Antibody Fv replacements against a DUF1289 domain-containing protein

Target, a DUF1289 domain-containing protein from Oceanospirillales: MGLSVAGTAAQVSPCIGICSVTVGDTVCRGCFRTLDDIACWGQLDDTKRQRRLLQRQQMIEQTFHEHFQLLDAQRLFSQWARYIRTPPEPAFAAEAWLHLLQKGAHKIQDPQAYGVRVLPLAQNQSLRQIWRTWRQQLMEELG

Starting Fv, with heavy (HC) and light (LC) chains each numbered sequentially: VH: QVQLQQPGSELVRPGASVKLSCKASGYTNLLNNAHWVKQRPGQGLEWIGNIFSYSGGTNYNEKFKRKATLTVDTSSNTAYMELSSLTSEDSAVYFCTVYVFEYWGQGTSVTVSS VL: DVVMTQTPLSLPVSLGDQASISCRSSQSLLRSAGFNNLHWYLQKPGQSPKLLIYKASNRVSGVPDRFSGSGSGTDFTLKISRVEAEDLGVYFCSQSLKGRVTFGGGTKLEIK

In silico complex, binder last:
């Protein structure tokens, strides 16, 4: 069972309630869909929606591994479980971490308590700095 | 101590397949994002592809899409790459590497010979 | 595909010399967040590659400070301020845009 924000149904939006699309951006900073995809979402057939969600998920996963290492998916999901009733599948771990950072990276004192380790190559940076870099990277890669 | 253990060599016949292994030890979940790299004698490095162990997702260099298949067995903490329809051009050293390419195996030398 | 071009292909030096290796990409590696997806490696004879510099200018822990990386966008340089015998080998650059990796052709640092 995956996270519902990963888009398992044709009518489900990956928006998590913090998405704000600006005219100057081609990609939403909260849900990471292109402006074009948001505008046409309900008109896409199920296959196209699922393909686009998969592409989005793959990019989130790839870029996660440039900044972080997943130590323990169950620990990560236990921190997120307060907000979802169905445990997410391990395949959505990177997206779950992304959503936790969006909710408040500054509130996370120790990523390892969440089952995530900051890569040693980035240890001189605060988690907030790493999050801003990752978010900007996603905006660029998905646009 | 972090280690990616690969067999030293494989001798195989043209047309056959070979399955190369990369066993991780030392650091938790090293194979979360495992990559494979080819190096022929006297030539540079070629990226083959990667696999995310927890999702099974893969990315392949287009050149290797019909040549290589990547898998991970999480129970044995071992990544695998299967090379099919071997020719002499597949004779090379094949490295596994992880963790933004910070840790590398010592490589498996594959020799394709009749 | 992003093409990575390294020069020179061979760089003969005397021990103690300064060495400079160039890497150029066919596309900008500079991301809007301000980092470059460009990395440097050393492969000594008979060994696997070893990461030296990541994101153009950041030394990996344990890499001597005589190694420095610079550049942005499409042009990058690795410098060795005083070459030691342990620095000999083949140097590679790489890029990792959109999860796809390409390497430069390599530069062999060797004794004159």
């Amino acid at each position: 069972m995956g996270l519902s924000v990963a888009g398992t149904a044709a009518q489900v939006s990956p928006c998590i309630g913090i998405c704000s699309v600006t005219v100057g951006d081609t990609v939403c900073r909260g849900c990471f869909r292109t402006l074009d995809d948001i505008a046409c979402w309900g008109q896409l057939d199920d296959t196209k929606r699922q393909r686009r969600l998969l592409q989005r998920q793959q990019m989130i996963e790839q870029t996660f591994h440039e900044h972080f290492q997943l130590l323990d998916a169950q620990r990560l999901f236990s921190q997120w479980a307060r907000y979802i009733r169905t445990p997410p599948e391990p395949a959505f771990a990177a997206e779950a971490w992304l959503h936790l950072l969006q909710k408040g990276a500054h509130k996370i004192q120790d990523p390892q308590a969440y089952g995530v380790r900051v890569l040693p190559l980035a240890q001189n940076q605060s988690l907030r700095q790493i999050w801003r870099t990752w978010r900007q990277q996603l905006m660029e890669e998905l646009g | 101590q972090v280690q990616l253990q690969q067999p030293g060599s494989e001798l195989v016949r043209p047309g056959a397949s070979v399955k190369l292994s990369c066993k991780a030890s030392g650091y938790t979940n090293l194979l979360n994002n495992a990559h494979w790299v080819k190096q022929r004698p006297g030539q540079g490095l070629e990226w083959i592809g990667n696999i995310f162990s927890y999702s099974g997702g893969t990315n392949y260099n287009e050149k290797f899409k019909r040549k290589a298949t990547l898998t991970v067995d999480t129970s044995s903490n071992t990544a695998y790459m299967e090379l099919s329809s071997l020719t002499s051009e597949d004779s090379a050293v094949y490295f596994c590497t992880v963790y933004v390419f910070e840790y590398w195996g010592q490589g498996t030398s594959v020799t394709v010979s009749s | 595909d992003v093409v990575m071009t390294q020069t020179p292909l061979s760089l003969p030096v005397s021990l103690g010399d300064q060495a400079s290796i160039s890497c150029r990409s066919s596309q900008s590696l500079l991301r809007s967040a301000g980092f470059n997806n460009l990395h440097w490696y050393l492969q000594k004879p008979g060994q696997s590659p070893k990461l030296l510099i990541y994101k153009a200018s950041n030394r990996v822990s344990g890499v001597p400070d005589r190694f420095s990386g610079s550049g942005s966008g499409t042009d990058f340089t690795l410098k060795i301020s005083r070459v030691e015998a342990e620095d000999l080998g083949v140097y590679f650059c790489s890029q990792s845009l959109k999860g796809r990796v390409t390497f430069g052709g390599g530069t062999k640092l060797e004794i004159k």

Every structure and binding outcome described here comes from computation, not experiment.

Trial 1. The replacement LC G99K, in CDR-L3, underperforms the starting design in silico. The glycine only grazes target Q62, and the lysine cannot be placed reliably, so the contacts do not explain the decline. The starting design remains the running best.

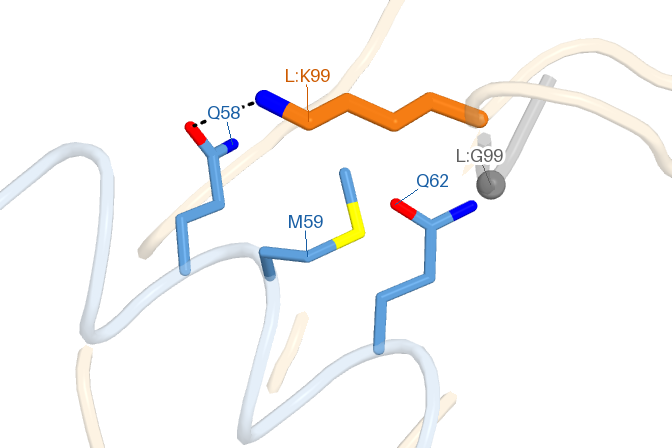
LC G99K near target Q58, M59 and Q62, with the old side chain gray, the new one orange and target residues blue. In every panel, a dashed line is a polar contact in that particular model; the text counts only contacts that most of the models share.

Trial 2. HC N32D, in CDR-H1, outperforms the running best in silico and is carried forward. Both residues hydrogen-bond to the target L70 backbone, but aspartate also bonds to target H65 and packs against H65, Q69 and L70. A carboxylate is a good acceptor for histidine, which may outweigh the hydrogen bonds lost between HC Y54 and target H65 and between HC N29 and target L71.

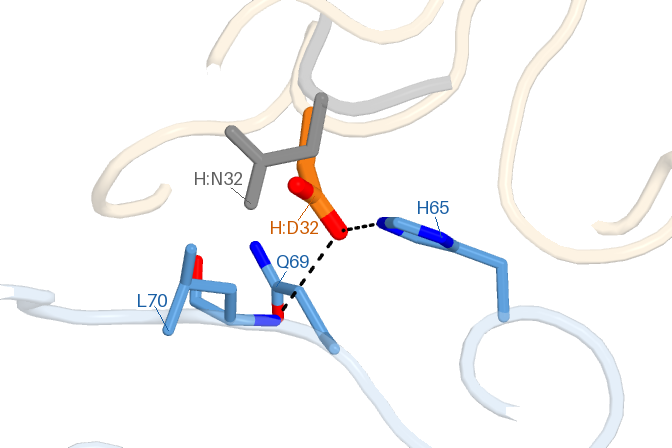
HC N32D with target H65, Q69 and L70.

Trial 3. Together, HC G57L in CDR-H2 and LC K98R in CDR-L3 outperform the running best in silico, and both are kept. Where glycine has no stable contact, leucine lies against helical target residues L54, Q57 and Q58. Arginine turns the lysine's packing against target E141 into a salt bridge. Either added burial or charge pairing could account for the gain.

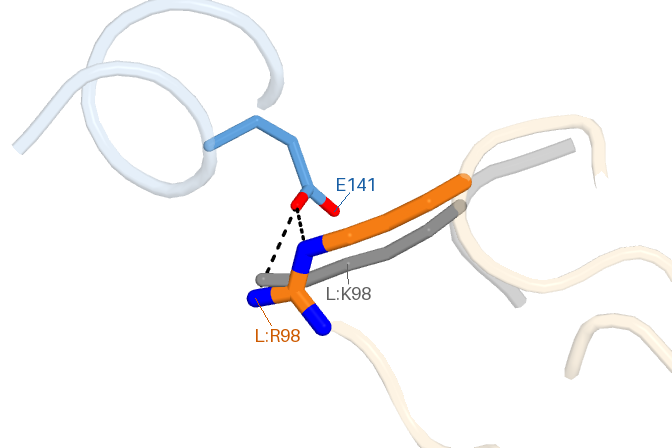
LC K98R with target E141.

Trial 4. With HC E102Y, in CDR-H3, the design outperforms the running best in silico and succeeds it. Glutamate only brushes target P120, whereas tyrosine packs against both P120 and L121. An aromatic ring probably suits this nonpolar patch better than a charge does. Nearby, HC Y99 gains hydrogen bonds to target Q69 and R117.

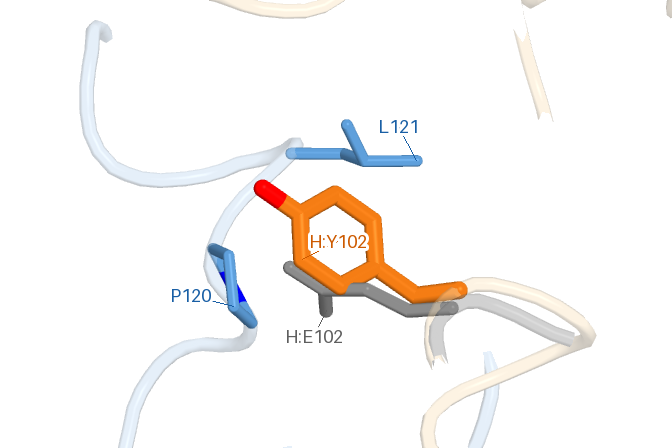
HC E102Y with target P120 and L121.

Trial 5. HC N29M, in CDR-H1, underperforms in silico and is dropped. Asparagine hydrogen-bonds to the target L70 backbone and, through its own backbone, to target Q69. Methionine retains only a glancing contact with Q69, suggesting that this target strand favors a compact polar partner.

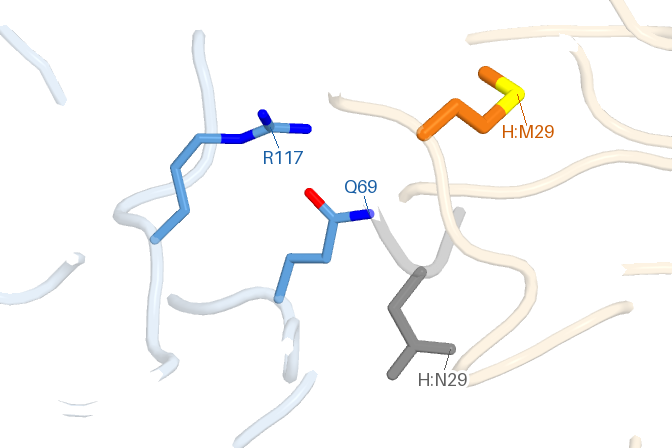
HC N29M with target Q69 and R117, the old binder laid onto the new pose.

Trial 6. The combination of HC Y27K in CDR-H1, HC Y99L and V100F in CDR-H3, and LC V60L in CDR-L2 outperforms the running best in silico, and all four are retained. HC F100 packs against target E66 and L121, and LC L60 against L121, where both valines make only marginal contact. HC L99 gives up the tyrosine's hydrogen bonds to target Q69 and R117 but still rests on Q69, L119 and P120. HC K27 brings a like charge close to target R117, which the tyrosine merely skims. Fuller enclosure of target L121, now also reached by LC L51, plausibly outweighs these costs, although no replacement is tested alone.

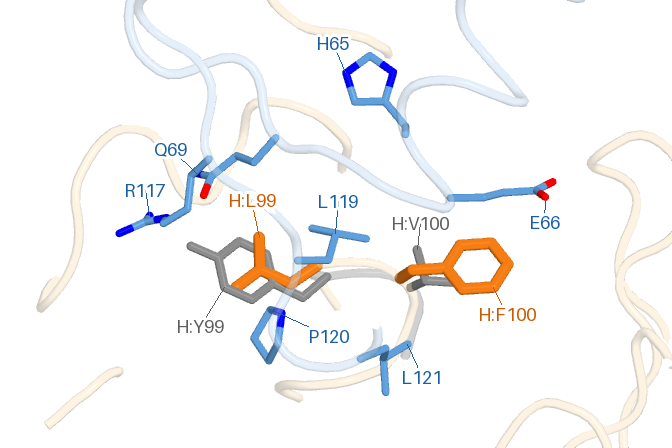
HC Y99L and V100F with target H65, E66, Q69, R117, L119, P120 and L121.

Trial 7. LC R98P, in CDR-L3, roughly matches the running best in silico, so arginine stays. Proline forfeits the salt bridge and hydrogen bond to target E141, but preserves packing against target M59 and E141 and adds T63. Close nonpolar contact may therefore substitute for charge pairing here.

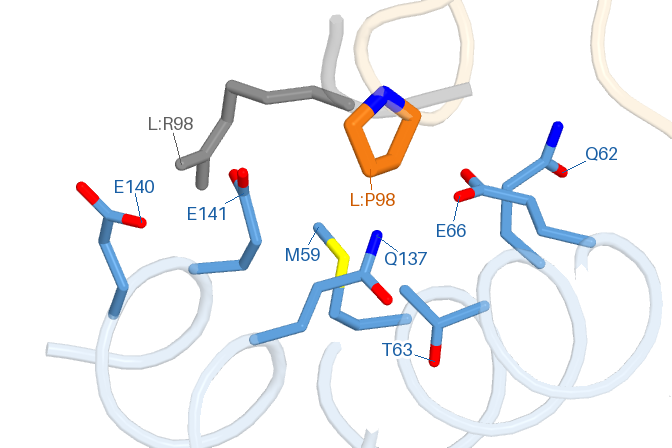
LC R98P with target M59, Q62, T63, E66, Q137, E140 and E141.

Trial 8. The CDR-H2 pair HC F52D and L57K underperforms by a wide margin in silico and is discarded. Phenylalanine lies across target E61, Q62 and H65. Aspartate still contacts H65 and hydrogen-bonds to it, but places a negative charge beside E61. Lysine forms a salt bridge with target E61 while losing the leucine's packing against L54, Q57 and Q58. Repulsion and lost packing are both plausible causes, and this trial cannot separate them.

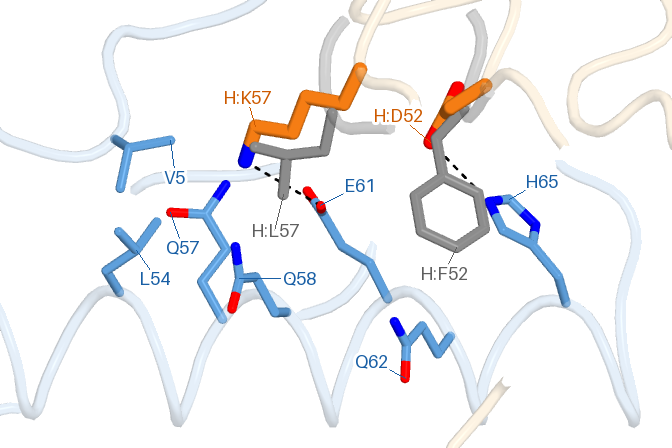
HC L57K and F52D with target V5, L54, Q57, Q58, E61, Q62 and H65.

Trial 9. HC F52P, in CDR-H2, performs about as well as the running best in silico and is not adopted. The phenylalanine's packing against target E61, Q62 and H65 shrinks to faint contact with E61 and H65, while HC Y54 gains contact with target F92. The aromatic ring thus appears dispensable, perhaps because its neighbor compensates.

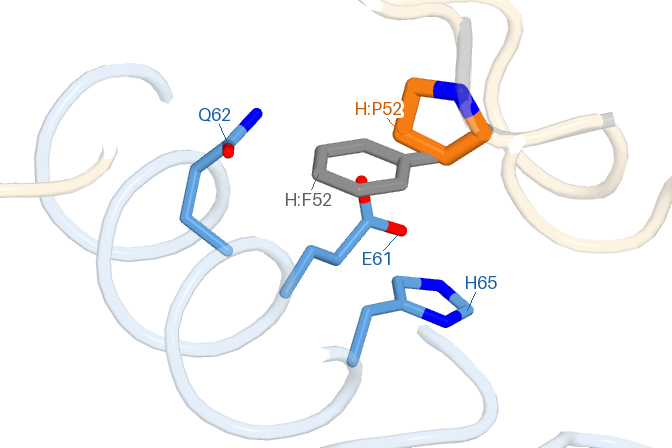
HC F52P with target E61, Q62 and H65.

Trial 10. The CDR-H1 reversion HC D32N underperforms in silico, leaving aspartate in place. Asparagine keeps the bond to the target L70 backbone and still rests on H65, but loses the H65 hydrogen bond and the packing against Q69 and L70. This mirrors trial 2 and supports a preference for a carboxylate beside the histidine.

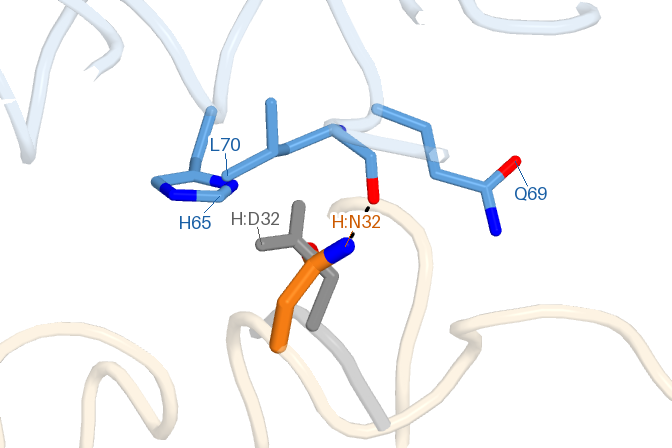
HC D32N with target H65, Q69 and L70.

Trial 11. A design combining HC N33H in CDR-H1 with HC F52Q, Y54M and S55T in CDR-H2 underperforms in silico and is set aside. HC H33 preserves packing against target H65, and HC Q52 keeps target E61 and H65 but not Q62. Of the tyrosine's target partners L70, A73, F77 and A93, methionine retains only A73. Threonine lacks the serine's hydrogen bond to target E61. The losses at HC 54 and 55 are reasonable suspects, but neither is isolated.

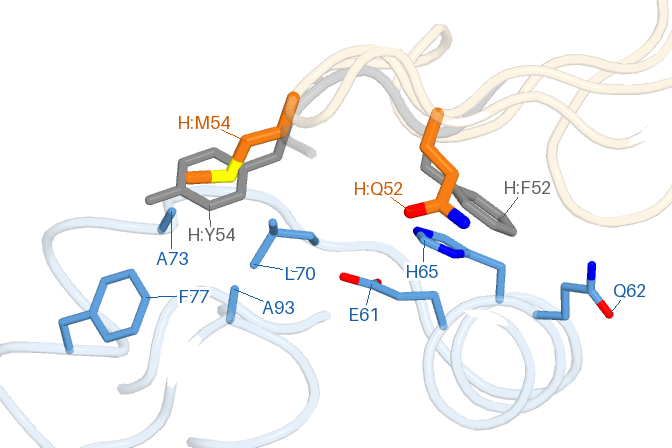
HC Y54M and F52Q with target E61, Q62, H65, L70, A73, F77 and A93.

Trial 12. HC S55R, in CDR-H2, underperforms the running best in silico and is not kept. Serine hydrogen-bonds to target E61, whereas arginine, despite its complementary charge, settles against target F92. Packing also lapses between HC Y54 and target F77, HC L57 and target Q57, and HC D32 and target H65, suggesting that the bulkier residue unsettles its surroundings.

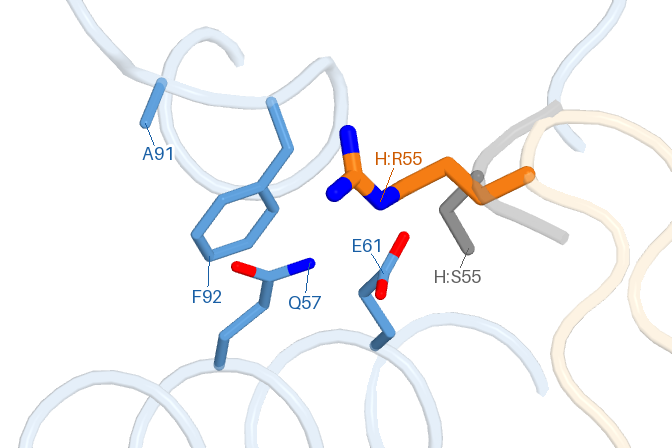
HC S55R with target Q57, E61, A91 and F92.

Trial 13. LC S32T, in CDR-L1, is about level with the running best in silico, and serine is retained. Both residues make the same hydrogen bonds to target Q136 and E140. Threonine, with its extra methyl group, adds packing against E140 without evident benefit.

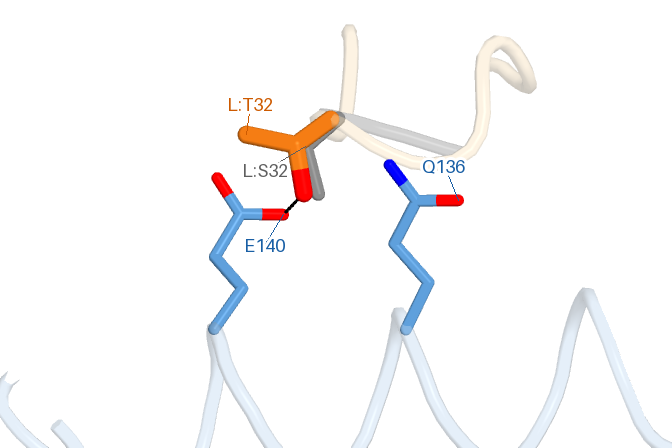
LC S32T with target Q136 and E140.

Trial 14. Applied together, HC D32H (CDR-H1), HC L57F (CDR-H2), LC S32Q (CDR-L1) and LC K55S (CDR-L2) underperform severely in silico, and the running best stands. Histidine loses the aspartate's hydrogen bond to target H65 and its packing against Q69. Phenylalanine covers the same target residues as leucine. Glutamine shifts the side-chain hydrogen bond from target E140 to Q136, and LC S55 loses only a slight touch on target H67. Trials 2 and 10 make the loss of HC D32 a likely contributor, but the size of the drop cannot be assigned to one replacement.

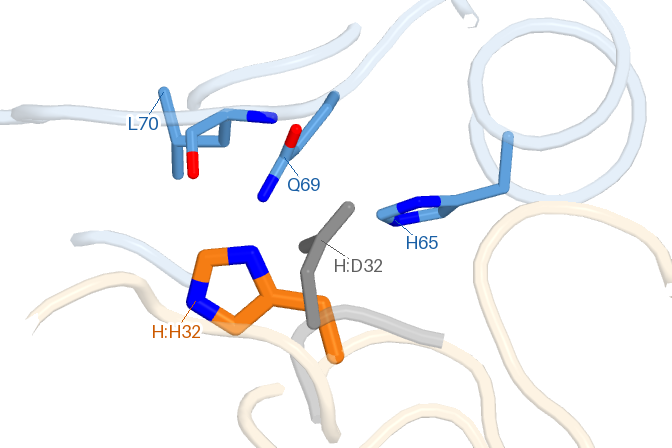
HC D32H with target H65, Q69 and L70.

The overall best is the design from trial 6, which far outperforms the starting design in silico and has a confidently predicted interface. It carries HC Y27K, N32D, G57L, Y99L, V100F and E102Y, with LC V60L and K98R.

Final sequence: VH: QVQLQQPGSELVRPGASVKLSCKASGKTNLLDNAHWVKQRPGQGLEWIGNIFSYSGLTNYNEKFKRKATLTVDTSSNTAYMELSSLTSEDSAVYFCTVLFFYYWGQGTSVTVSS VL: DVVMTQTPLSLPVSLGDQASISCRSSQSLLRSAGFNNLHWYLQKPGQSPKLLIYKASNRLSGVPDRFSGSGSGTDFTLKISRVEAEDLGVYFCSQSLRGRVTFGGGTKLEIK

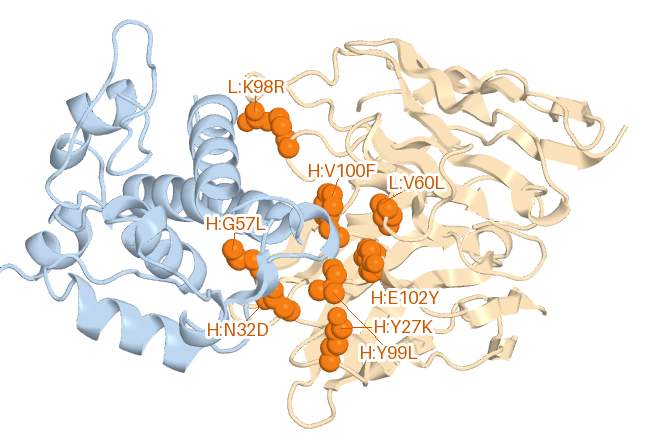
The final complex, with the target pale blue, the binder pale orange and side chains that differ from the start as orange spheres.

The predictions favor a binder that combines short polar side chains along target H65, Q69 and L70 with nonpolar cover over P120 and L121. Single replacements support aspartate at HC 32, asparagine at HC 29 and tyrosine at HC 102, as well as a small hydrogen-bonding serine at HC 55 facing target E61. Evidence from combined replacements, which is less certain, favors HC F100 and LC L60 around target L121, HC L57 against the helix bearing target L54, and HC Y54 against target L70 and F77.

At the acidic target pair E140 and E141, the modelled interface uses salt bridges from LC R31 and R98 and a hydroxyl at LC 32, where serine and threonine serve about equally. Proline is tolerated at LC 98 and HC 52. The predictions disfavor lysine at LC 99, methionine at HC 29 and arginine at HC 55. They also argue against combining an acid beside target E61 with the loss of helix packing at HC 57, even when a new salt bridge comes in exchange.